The starting design is an 89-residue helical minibinder, and its target is a histidine-containing phosphotransfer (HPt) domain protein from Sulfitobacter.

Target sequence: MIDWKRIKVLQDEIGKDDFPDIVEIFVEEVDEIIQSIGGAPDLETLGDTLHALKGSALNLGFSAFADLCQQGELRAADGGAQDVSLAPILQCYAQSKDIFLAGIVNAKCP

Starting design: SSYSFLEIAFMLSKNGENLYLFYLLLKLAKRRGISKERLAEKIDKIIKKRGLKAEELEDELEEIKKVVKEEDKEEVDELIEVIKIIKNQ

This is the structural model for those sequences.
């Protein structure tokens, strides 16, 4: 679900004081995209959107979410944008976000 | 149609992941009133650790600026300024 080795490396690079705020900004931006595609996705741009979500997800160690975004991206590129199952993608993001935020809270309060 | 920074960075840049991280750091710096020089120091450490090339990053940001939506252009310019500070140090 979450690549905690990637997150640890990123946290060390950014700094423990800044990392939670970076996560908040990331989550704010991805939440907006998720709401947009969850409502009425533009099938012509869905593949590009999933590509970007995959890239940003890998950046923050959301590995399971990134894998589903890649599967949807490949489906859209193969002419099947209308057949992309968004519900599993949105559900995986919601679960990944909950696990991730719980994990960083526990690390701050040893 | 125009694209957000997030979309364009991953469409046009080999360094999309890295540029997106630096964009997030810029947004945080603006929220906290952190100077571009102090942000440049933080980004430079990441550039060196990851073996990135500042000239390549700047060139990619200039290409992104040409196609990114208008409301994101100011932040792209600000990030270009930060990369230039790094190059001059």
């Amino acid at each position: 679900m979450i690549d905690w080795k990637r997150i640890k490396v990123l946290q060390d690079e950014i700094g423990k004081d800044d990392f939670p705020d970076i996560v908040e900004i990331f989550v704010e931006e991805v939440d907006e995209i998720i709401q947009s595609i969850g409502g009425a996705p533009d099938l012509e741009t869905l593949g590009d959107t999933l590509h970007a979500l995959k890239g940003s997800a890998l950046n923050l160690g959301f590995s399971a979410f990134a894998d589903l975004c890649q599967q949807g991206e490949l489906r859209a590129a193969d002419g099947g944008a209308q057949d992309v199952s968004l519900a599993p993608i949105l559900q995986c993001y919601a679960q990944s976000k909950d696990i991730f935020l719980a994990g960083i809270v526990n690390a701050k309060c040893p | 149609s125009s694209y957000s920074f997030l979309e364009i960075a991953f469409m046009l840049s080999k360094n999309g992941e890295n540029l997106y991280l630096f964009y997030l750091l810029l947004k945080l710096a603006k929220r906290r009133g952190i100077s571009k020089e102090r942000l440049a120091e933080k980004i430079d450490k990441i550039i060196k650790k990851r073996g990135l090339k500042a000239e390549e990053l700047e060139d990619e940001l200039e290409e992104i600026k040409k196609v990114v939506k208008e409301e994101d252009k100011e932040e792209v310019d600000e990030l270009i300024e930060v990369i230039k500070i790094i190059k001059n140090q």

The binder's first helix lies against the target around Ala52 and Ser56. Its second covers the target's nonpolar Ile22, Ile25 and Phe26, with basic side chains reaching the acids beside them, and its third meets the target's Glu13, Ile14 and Asp18. Every structure and outcome here is computed, not measured. Each mutant is compared with its parent, the best design up to that point.

## Positions 7, 20, 31 and 50

Should we expect a boost in binding from phenylalanine in place of Glu7, lysine for Tyr20, histidine for Arg31 and asparagine for Arg50? On the target, Glu7 touches Ala52, Tyr20 rests on Phe26 and Ser56, Arg31 pairs with Glu28, and Arg50 with Glu13.

No, expect a steep decline. The model cannot place this mutant reliably, so there are no new contacts to read. Removing an aromatic ring and two salt bridges at once may be too much.

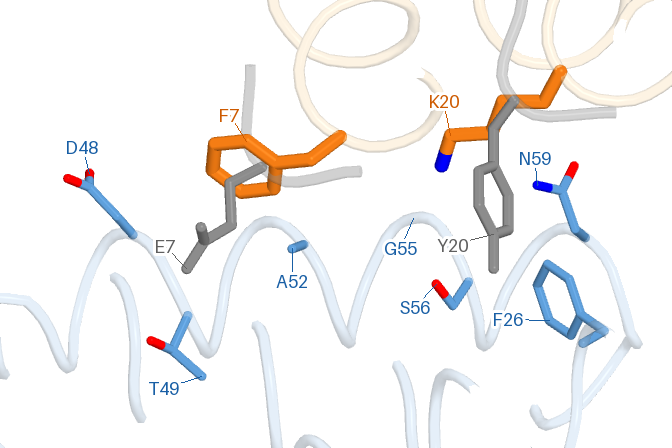
Lysine for Tyr20 and phenylalanine for Glu7 near the target's Phe26, Ala52 and Ser56, with old side chains gray, new ones orange and target residues blue. These views use one predicted model apiece and draw its polar contacts as dashes; a bond that most other predictions lack is treated as absent in the text.

## Positions 21 and 42

Would lysine in place of Leu21 and histidine in place of Lys42 destabilise the complex? Leu21 sits against the target's Leu10 and Ile14, while Lys42 bonds to that isoleucine's backbone and pairs with the target's Asp18.

Yes, it is likely destabilised. Lys21 finds the target's Glu13 but leaves Ile14, and His42 keeps neither of lysine's polar bonds. One new salt bridge apparently cannot repay those losses.

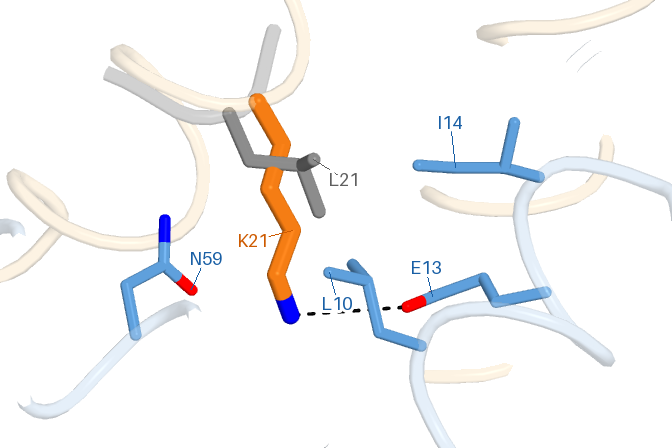
Lysine for Leu21, with the target's Leu10, Glu13 and Ile14.

## Positions 17 and 32

Does aspartate in place of Glu17, with isoleucine for Arg32, strengthen, weaken or preserve binding? Glu17 contacts the target's Arg6 and Asn59, and Arg32 pairs with its Asp18 and Asp21.

It weakens it, by this estimate. Asp17 keeps a backbone hydrogen bond to Asn59 but misses Arg6, and Ile32 makes no lasting contact. The lost salt bridges may explain it, though either change could be responsible.

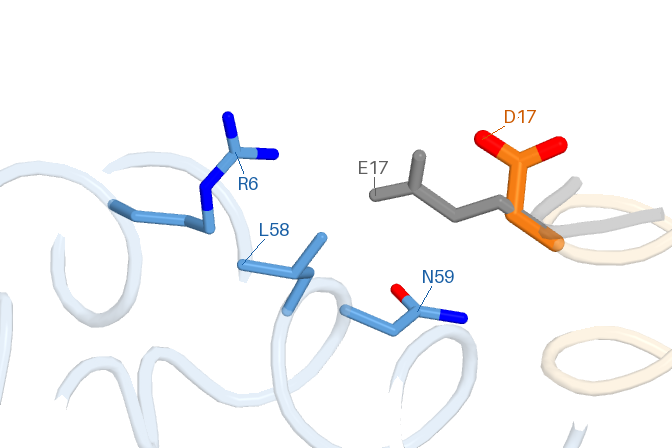
Aspartate for Glu17, with the target's Arg6 and Asn59.

## Positions 24 and 28

Would tyrosine in place of Leu24 and arginine in place of Leu28 be a gain or a loss? Leu24 nestles among the target's Ile22, Ile25 and Phe26, and Leu28 touches its Asp18, Asp21, Ile22 and Ile25.

A large predicted loss. Tyr24 keeps the same neighbors and Arg28 pairs with both aspartates, while the binder's Tyr3 and Arg32 each lose a polar bond. The contacts don't explain so large a drop, but tyrosine may be too bulky or polar for this nonpolar patch.

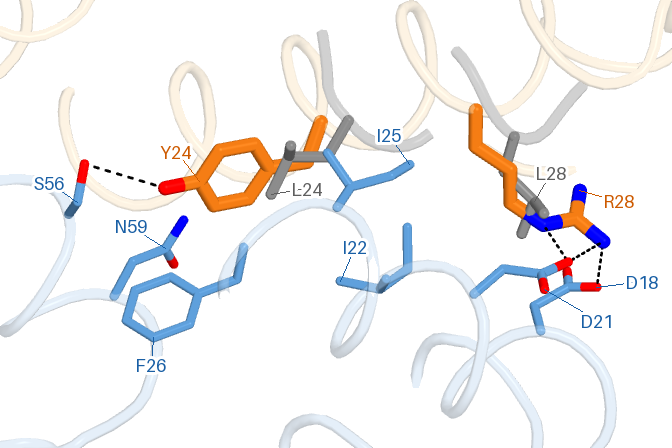
Arginine for Leu28 and tyrosine for Leu24, with the target's Asp18, Asp21, Ile22, Ile25 and Phe26.

## Positions 10 and 11

Should we expect tyrosine in place of Phe10 and asparagine in place of Met11 to boost binding? Phe10 lies over the target's Ala52, Gly55 and Ser56, and Met11 leans on its Asp48.

Yes, a boost is likely, and this mutant becomes the parent. Tyr10 keeps the ring's contacts, while Asn11 adds a hydrogen bond to the backbone of Asp48. A small amide plausibly suits this polar spot better than methionine, though the tyrosine may contribute too.

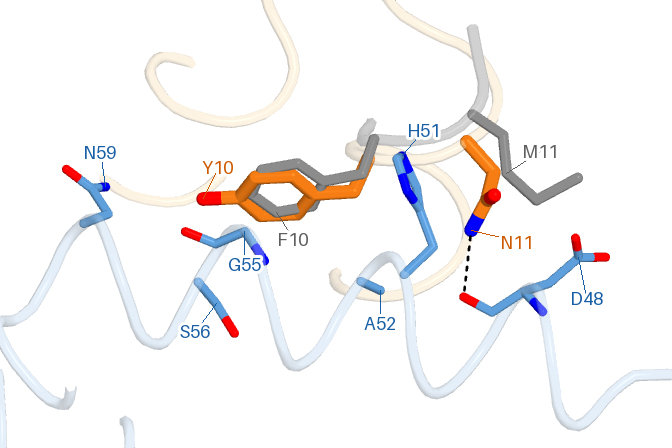
Tyrosine for Phe10 and asparagine for Met11, with the target's Asp48, Ala52, Gly55 and Ser56.

## Positions 11 and 31

Would serine in place of Asn11 and tryptophan in place of Arg31 destabilise the complex? Asn11 makes that new backbone bond, and Arg31 lies across the target's Ile25 to reach Glu28.

Yes, it is likely much less stable. Ser11 only grazes the target's His51, Trp31 finds no steady partner, and the binder's Glu7 lets go of the target's Thr49. Serine is probably too short, and tryptophan cannot replace a positive charge.

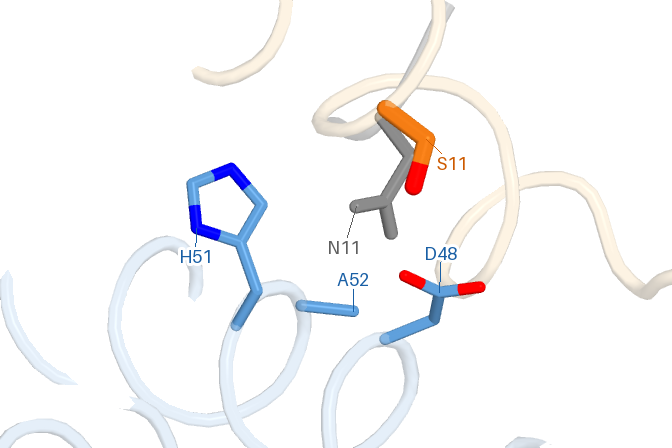
Serine for Asn11, with the target's Asp48 and His51.

## Positions 21 and 31

What is the best estimate for valine in place of Leu21, which touches the target's Ile14, together with serine for Arg31, the partner of its Glu28?

Binding weakens, by this estimate. Val21 merely brushes the target's Leu10 and Asn59, and Ser31 is out of contact. Both side chains seem too short to do their predecessors' jobs.

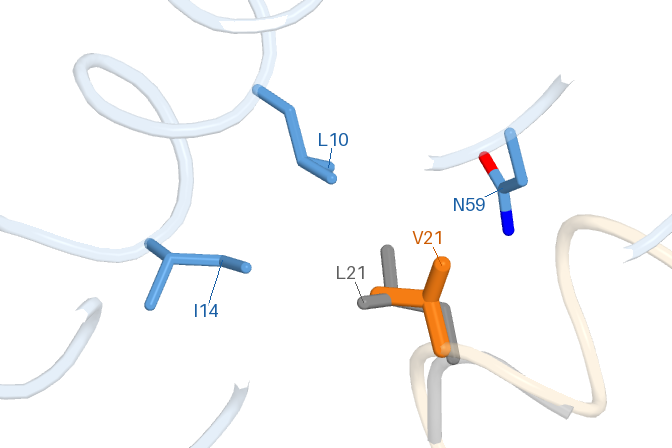
Valine for Leu21, with the target's Leu10, Ile14 and Asn59.

## Positions 7 and 25

Would aspartate in place of Glu7 and glutamate in place of Leu25 be a gain or a loss? Glu7 hydrogen-bonds to the target's Thr49 and touches Ala52, while Leu25 rests on its Ile22.

A loss, the model predicts. Asp7, one carbon shorter, forfeits the hydrogen bond. Glu25 still touches Ile22 but brings a negative charge near the target's Asp18, which probably repels it.

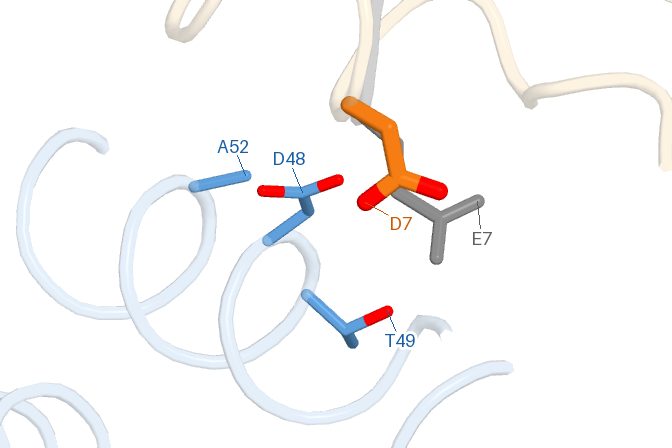
Aspartate for Glu7, with the target's Asp48, Thr49 and Ala52.

## Positions 6 and 28

Should we expect a boost from methionine in place of Leu6 and arginine in place of Leu28? Leu6 contacts the target's Ile33, Ala52 and Ser56, and Leu28 sits where its Ile22 and Ile25 meet Asp18 and Asp21.

Yes, a boost is likely, and both changes carry forward. Met6 keeps leucine's neighbors. Arg28 pairs with both aspartates, displacing the binder's Arg32 from Asp18, and the binder's Tyr23 gains a hydrogen bond to the target's Glu29. Arginine seems well matched to this acidic edge, which points to Tyr24 as the earlier problem.

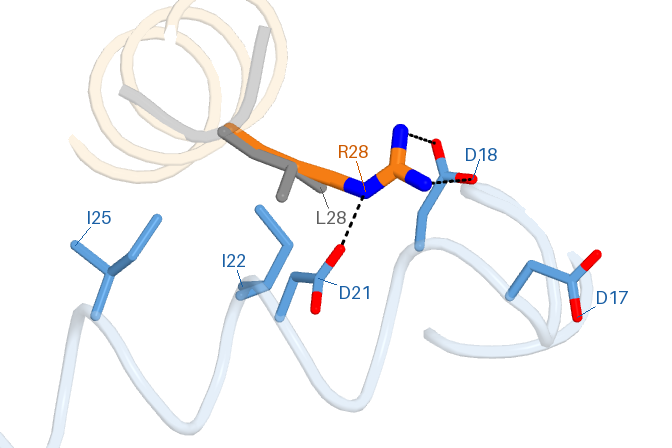
Arginine for Leu28, with the target's Asp18, Asp21 and Ile22.

## Positions 2 and 25

Would glycine in place of Ser2 and glutamine in place of Leu25 destabilise the complex? Ser2 has no regular contact with the target, and Leu25 touches its Ile22.

No, stability likely stays about the same, and the parent is kept. Gly2 remains unengaged and Gln25 still touches Ile22, though the binder's Lys42 loses its bond to the target's Ile14 backbone. Position 25 appears to tolerate a neutral polar side chain.

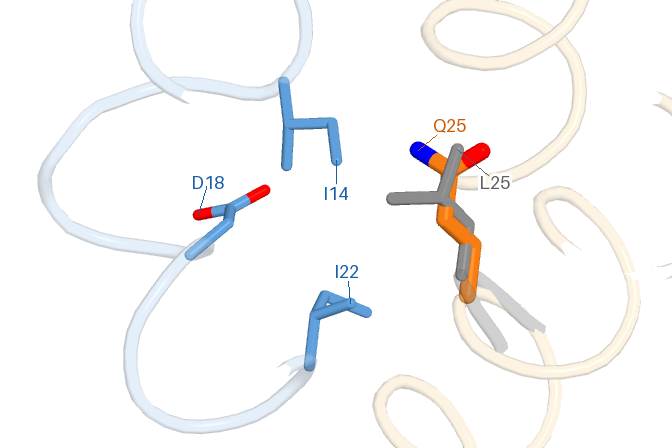
Glutamine for Leu25, with the target's Asp18 and Ile22.

## Positions 23 and 25

Does phenylalanine in place of Tyr23, with proline for Leu25, strengthen, weaken or preserve binding? Tyr23 hydrogen-bonds to the target's Glu29, and Leu25 lies against its Ile22.

It weakens it greatly, by this estimate. Phe23 has no hydroxyl to offer Glu29. Pro25 still meets Ile22, but proline lacks the backbone NH that a helix needs, so it may strain the binder's main contact helix.

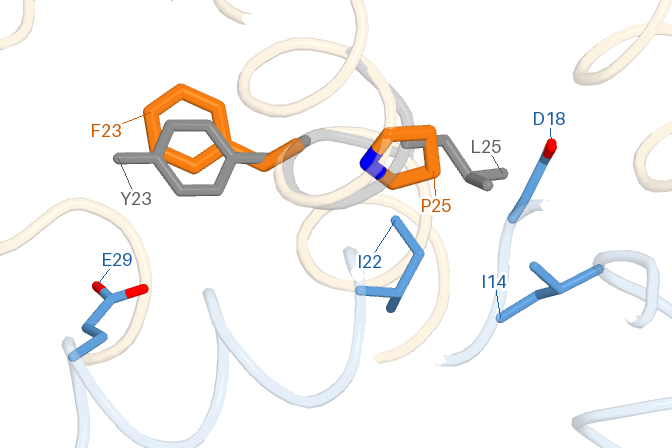
Proline for Leu25 and phenylalanine for Tyr23, with the target's Ile22 and Glu29.

## Positions 36 and 89

Would leucine in place of Lys36 and asparagine in place of Gln89 be a gain or a loss? Neither residue engages the target.

Neither one, as predicted here, so the parent stays. The replacements also make no steady contact, which is presumably why they matter so little.

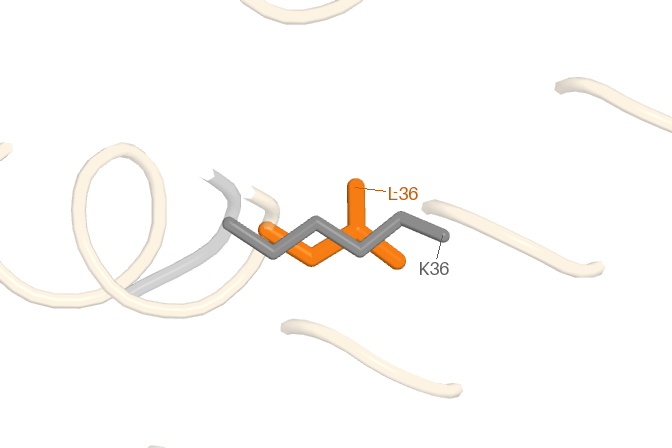
Leucine for Lys36, with no target residue close enough to draw.

## Positions 10 and 31

Should we expect asparagine in place of both Tyr10 and Arg31 to boost binding? Tyr10 covers the target's Ala52, Gly55 and Ser56, and Arg31 pairs with its Glu28.

No, expect a decline. Asn10 hydrogen-bonds to Ser56 but leaves Gly55, and Asn31 only skims the target's Ile25. Glycine has no side chain, so it offers a flat surface that a ring probably covers better than an amide can.

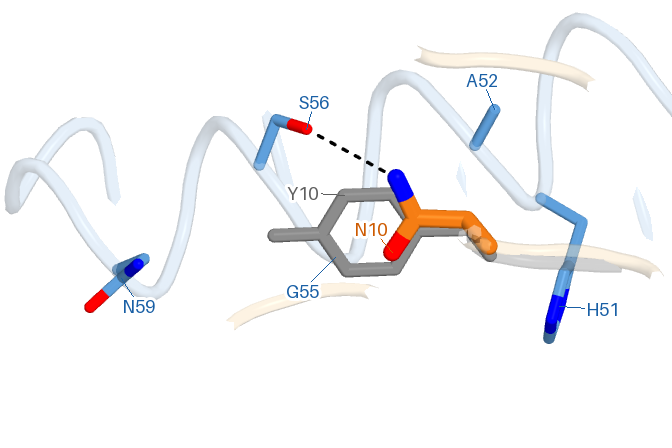
Asparagine for Tyr10, with the target's Ala52, Gly55 and Ser56.

## Positions 17 and 53

Would aspartate in place of Glu17 and serine in place of Lys53 destabilise the complex? In this parent Glu17 touches only the target's Asn59, and Lys53 sits in a loop, out of contact.

No, the complex is likely stabilised, and this is the new parent. Asp17 makes a backbone hydrogen bond to Asn59, the binder's Tyr10 bonds to Asn59 too, and Ser53 stays unengaged. Aspartate may fare differently this time because Arg32 is intact and Glu17 had no salt bridge left to lose.

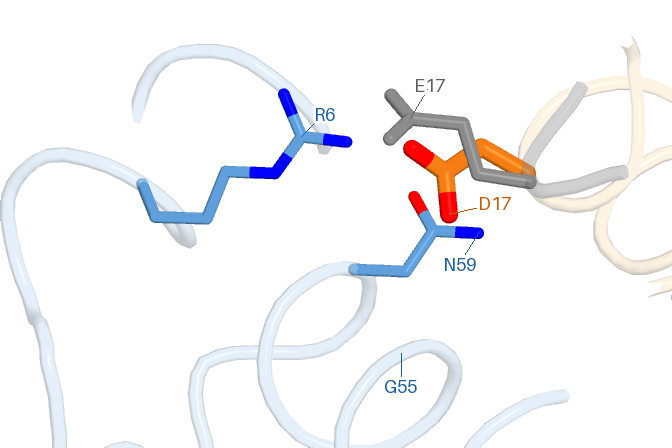
Aspartate for Glu17, with the target's Arg6, Gly55 and Asn59.

## Positions 6, 11, 49 and 72

What is the best estimate for arginine in place of Met6, leucine for Asn11, alanine for Lys49 and tyrosine for Asp72? On the target, Met6 touches Phe26, Ile33, Ala52 and Ser56, Asn11 bonds to Asp48, and Lys49 rests on Glu13. Asp72 has no partner.

Binding weakens sharply, by this estimate. Arg6 pairs with the target's Glu29 but leaves Phe26, Leu11 loses the hydrogen bond, and Ala49 and Tyr72 are out of contact. A charge in methionine's largely nonpolar site is one plausible cost among several.

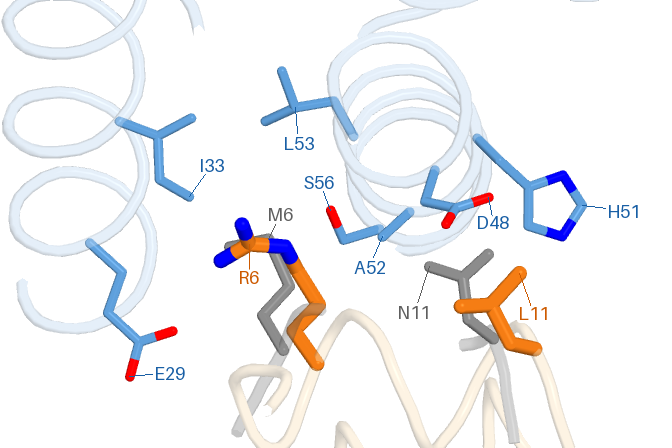
Arginine for Met6 and leucine for Asn11, with the target's Glu29, Ile33, Asp48 and His51.

## Positions 3, 10, 11 and 50

Would threonine in place of Tyr3, phenylalanine for Tyr10, aspartate for Asn11 and phenylalanine for Arg50 be a gain or a loss? Tyr3 and Asn11 hydrogen-bond to the target's Asp48, Tyr10 to its Gly55 and Asn59, and Arg50 pairs with its Glu13.

A large predicted loss. All those bonds disappear, although Asp11 finds the target's His51 and Phe50 still touches Glu13. Stripping away so many hydrogen-bond donors probably suits this acidic surface poorly.

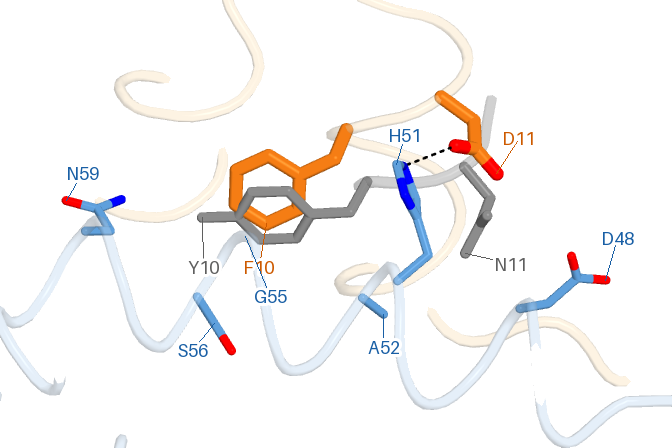
Phenylalanine for Tyr10 and aspartate for Asn11, with the target's Asp48, His51, Gly55 and Asn59.

## Positions 14, 16, 56 and 82

Should we expect a boost from proline in place of Lys14, alanine for Gly16, lysine for Glu56 and alanine for Val82? None of these residues holds a contact with the target.

Yes, a boost is likely, and the changes are kept. The new residues stay out of contact too. The binder's Glu7 settles against the target's Thr49 while Leu21 and Lys27 each lose a contact, which hardly explains the gain. Proline in a loop and alanine in a helix may stiffen the binder.

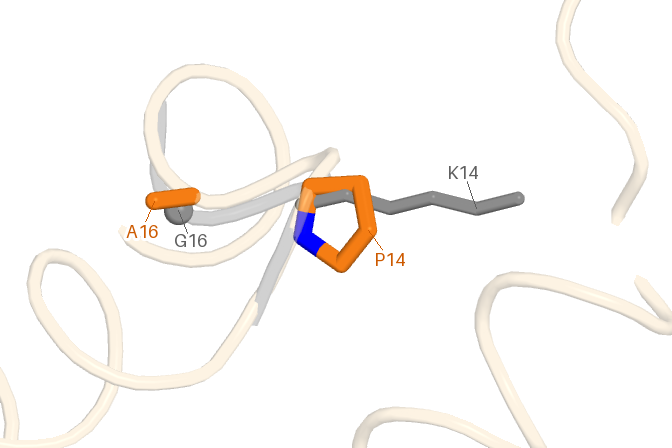
Proline for Lys14 and alanine for Gly16, with no target residue close enough to draw.

## What this target wants

That last mutant is the best design overall, predicted to bind far better than the start and with a confidently modelled interface.

Final design: SSYSFMEIAYNLSPNADNLYLFYLLLKRAKRRGISKERLAEKIDKIIKKRGLSAEKLEDELEEIKKVVKEEDKEEVDELIEAIKIIKNQ

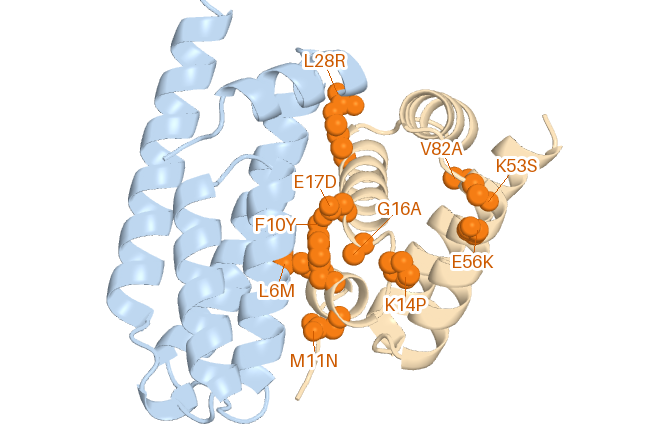
The final complex, with the target pale blue, the binder pale orange and side chains that differ from the start as orange spheres.

Most changes came in groups, so preferences at single positions are inferences. On the binder's first helix, the predictions favor methionine at 6 against the target's Phe26 and Ile33, tyrosine at 10 over Gly55, and side chains that can hydrogen-bond to Thr49 and Asp48: Glu7 and Asn11, helped by nearby Tyr3.

On the second helix, they favor leucines at 21 and 24 for the target's nonpolar patch, Asp17 beside Asn59, and tyrosines at 20 and 23 for Glu29. Around that center they favor long, basic side chains, with the binder's Arg28, Arg31, Arg32, Lys42 and Arg50 meeting the target's Glu13, Asp18, Asp21 and Glu28.

The predictions argue against shortening those basic side chains, adding bulk at 24, placing a charge at 6 or 21, and putting an acid or a proline at 25.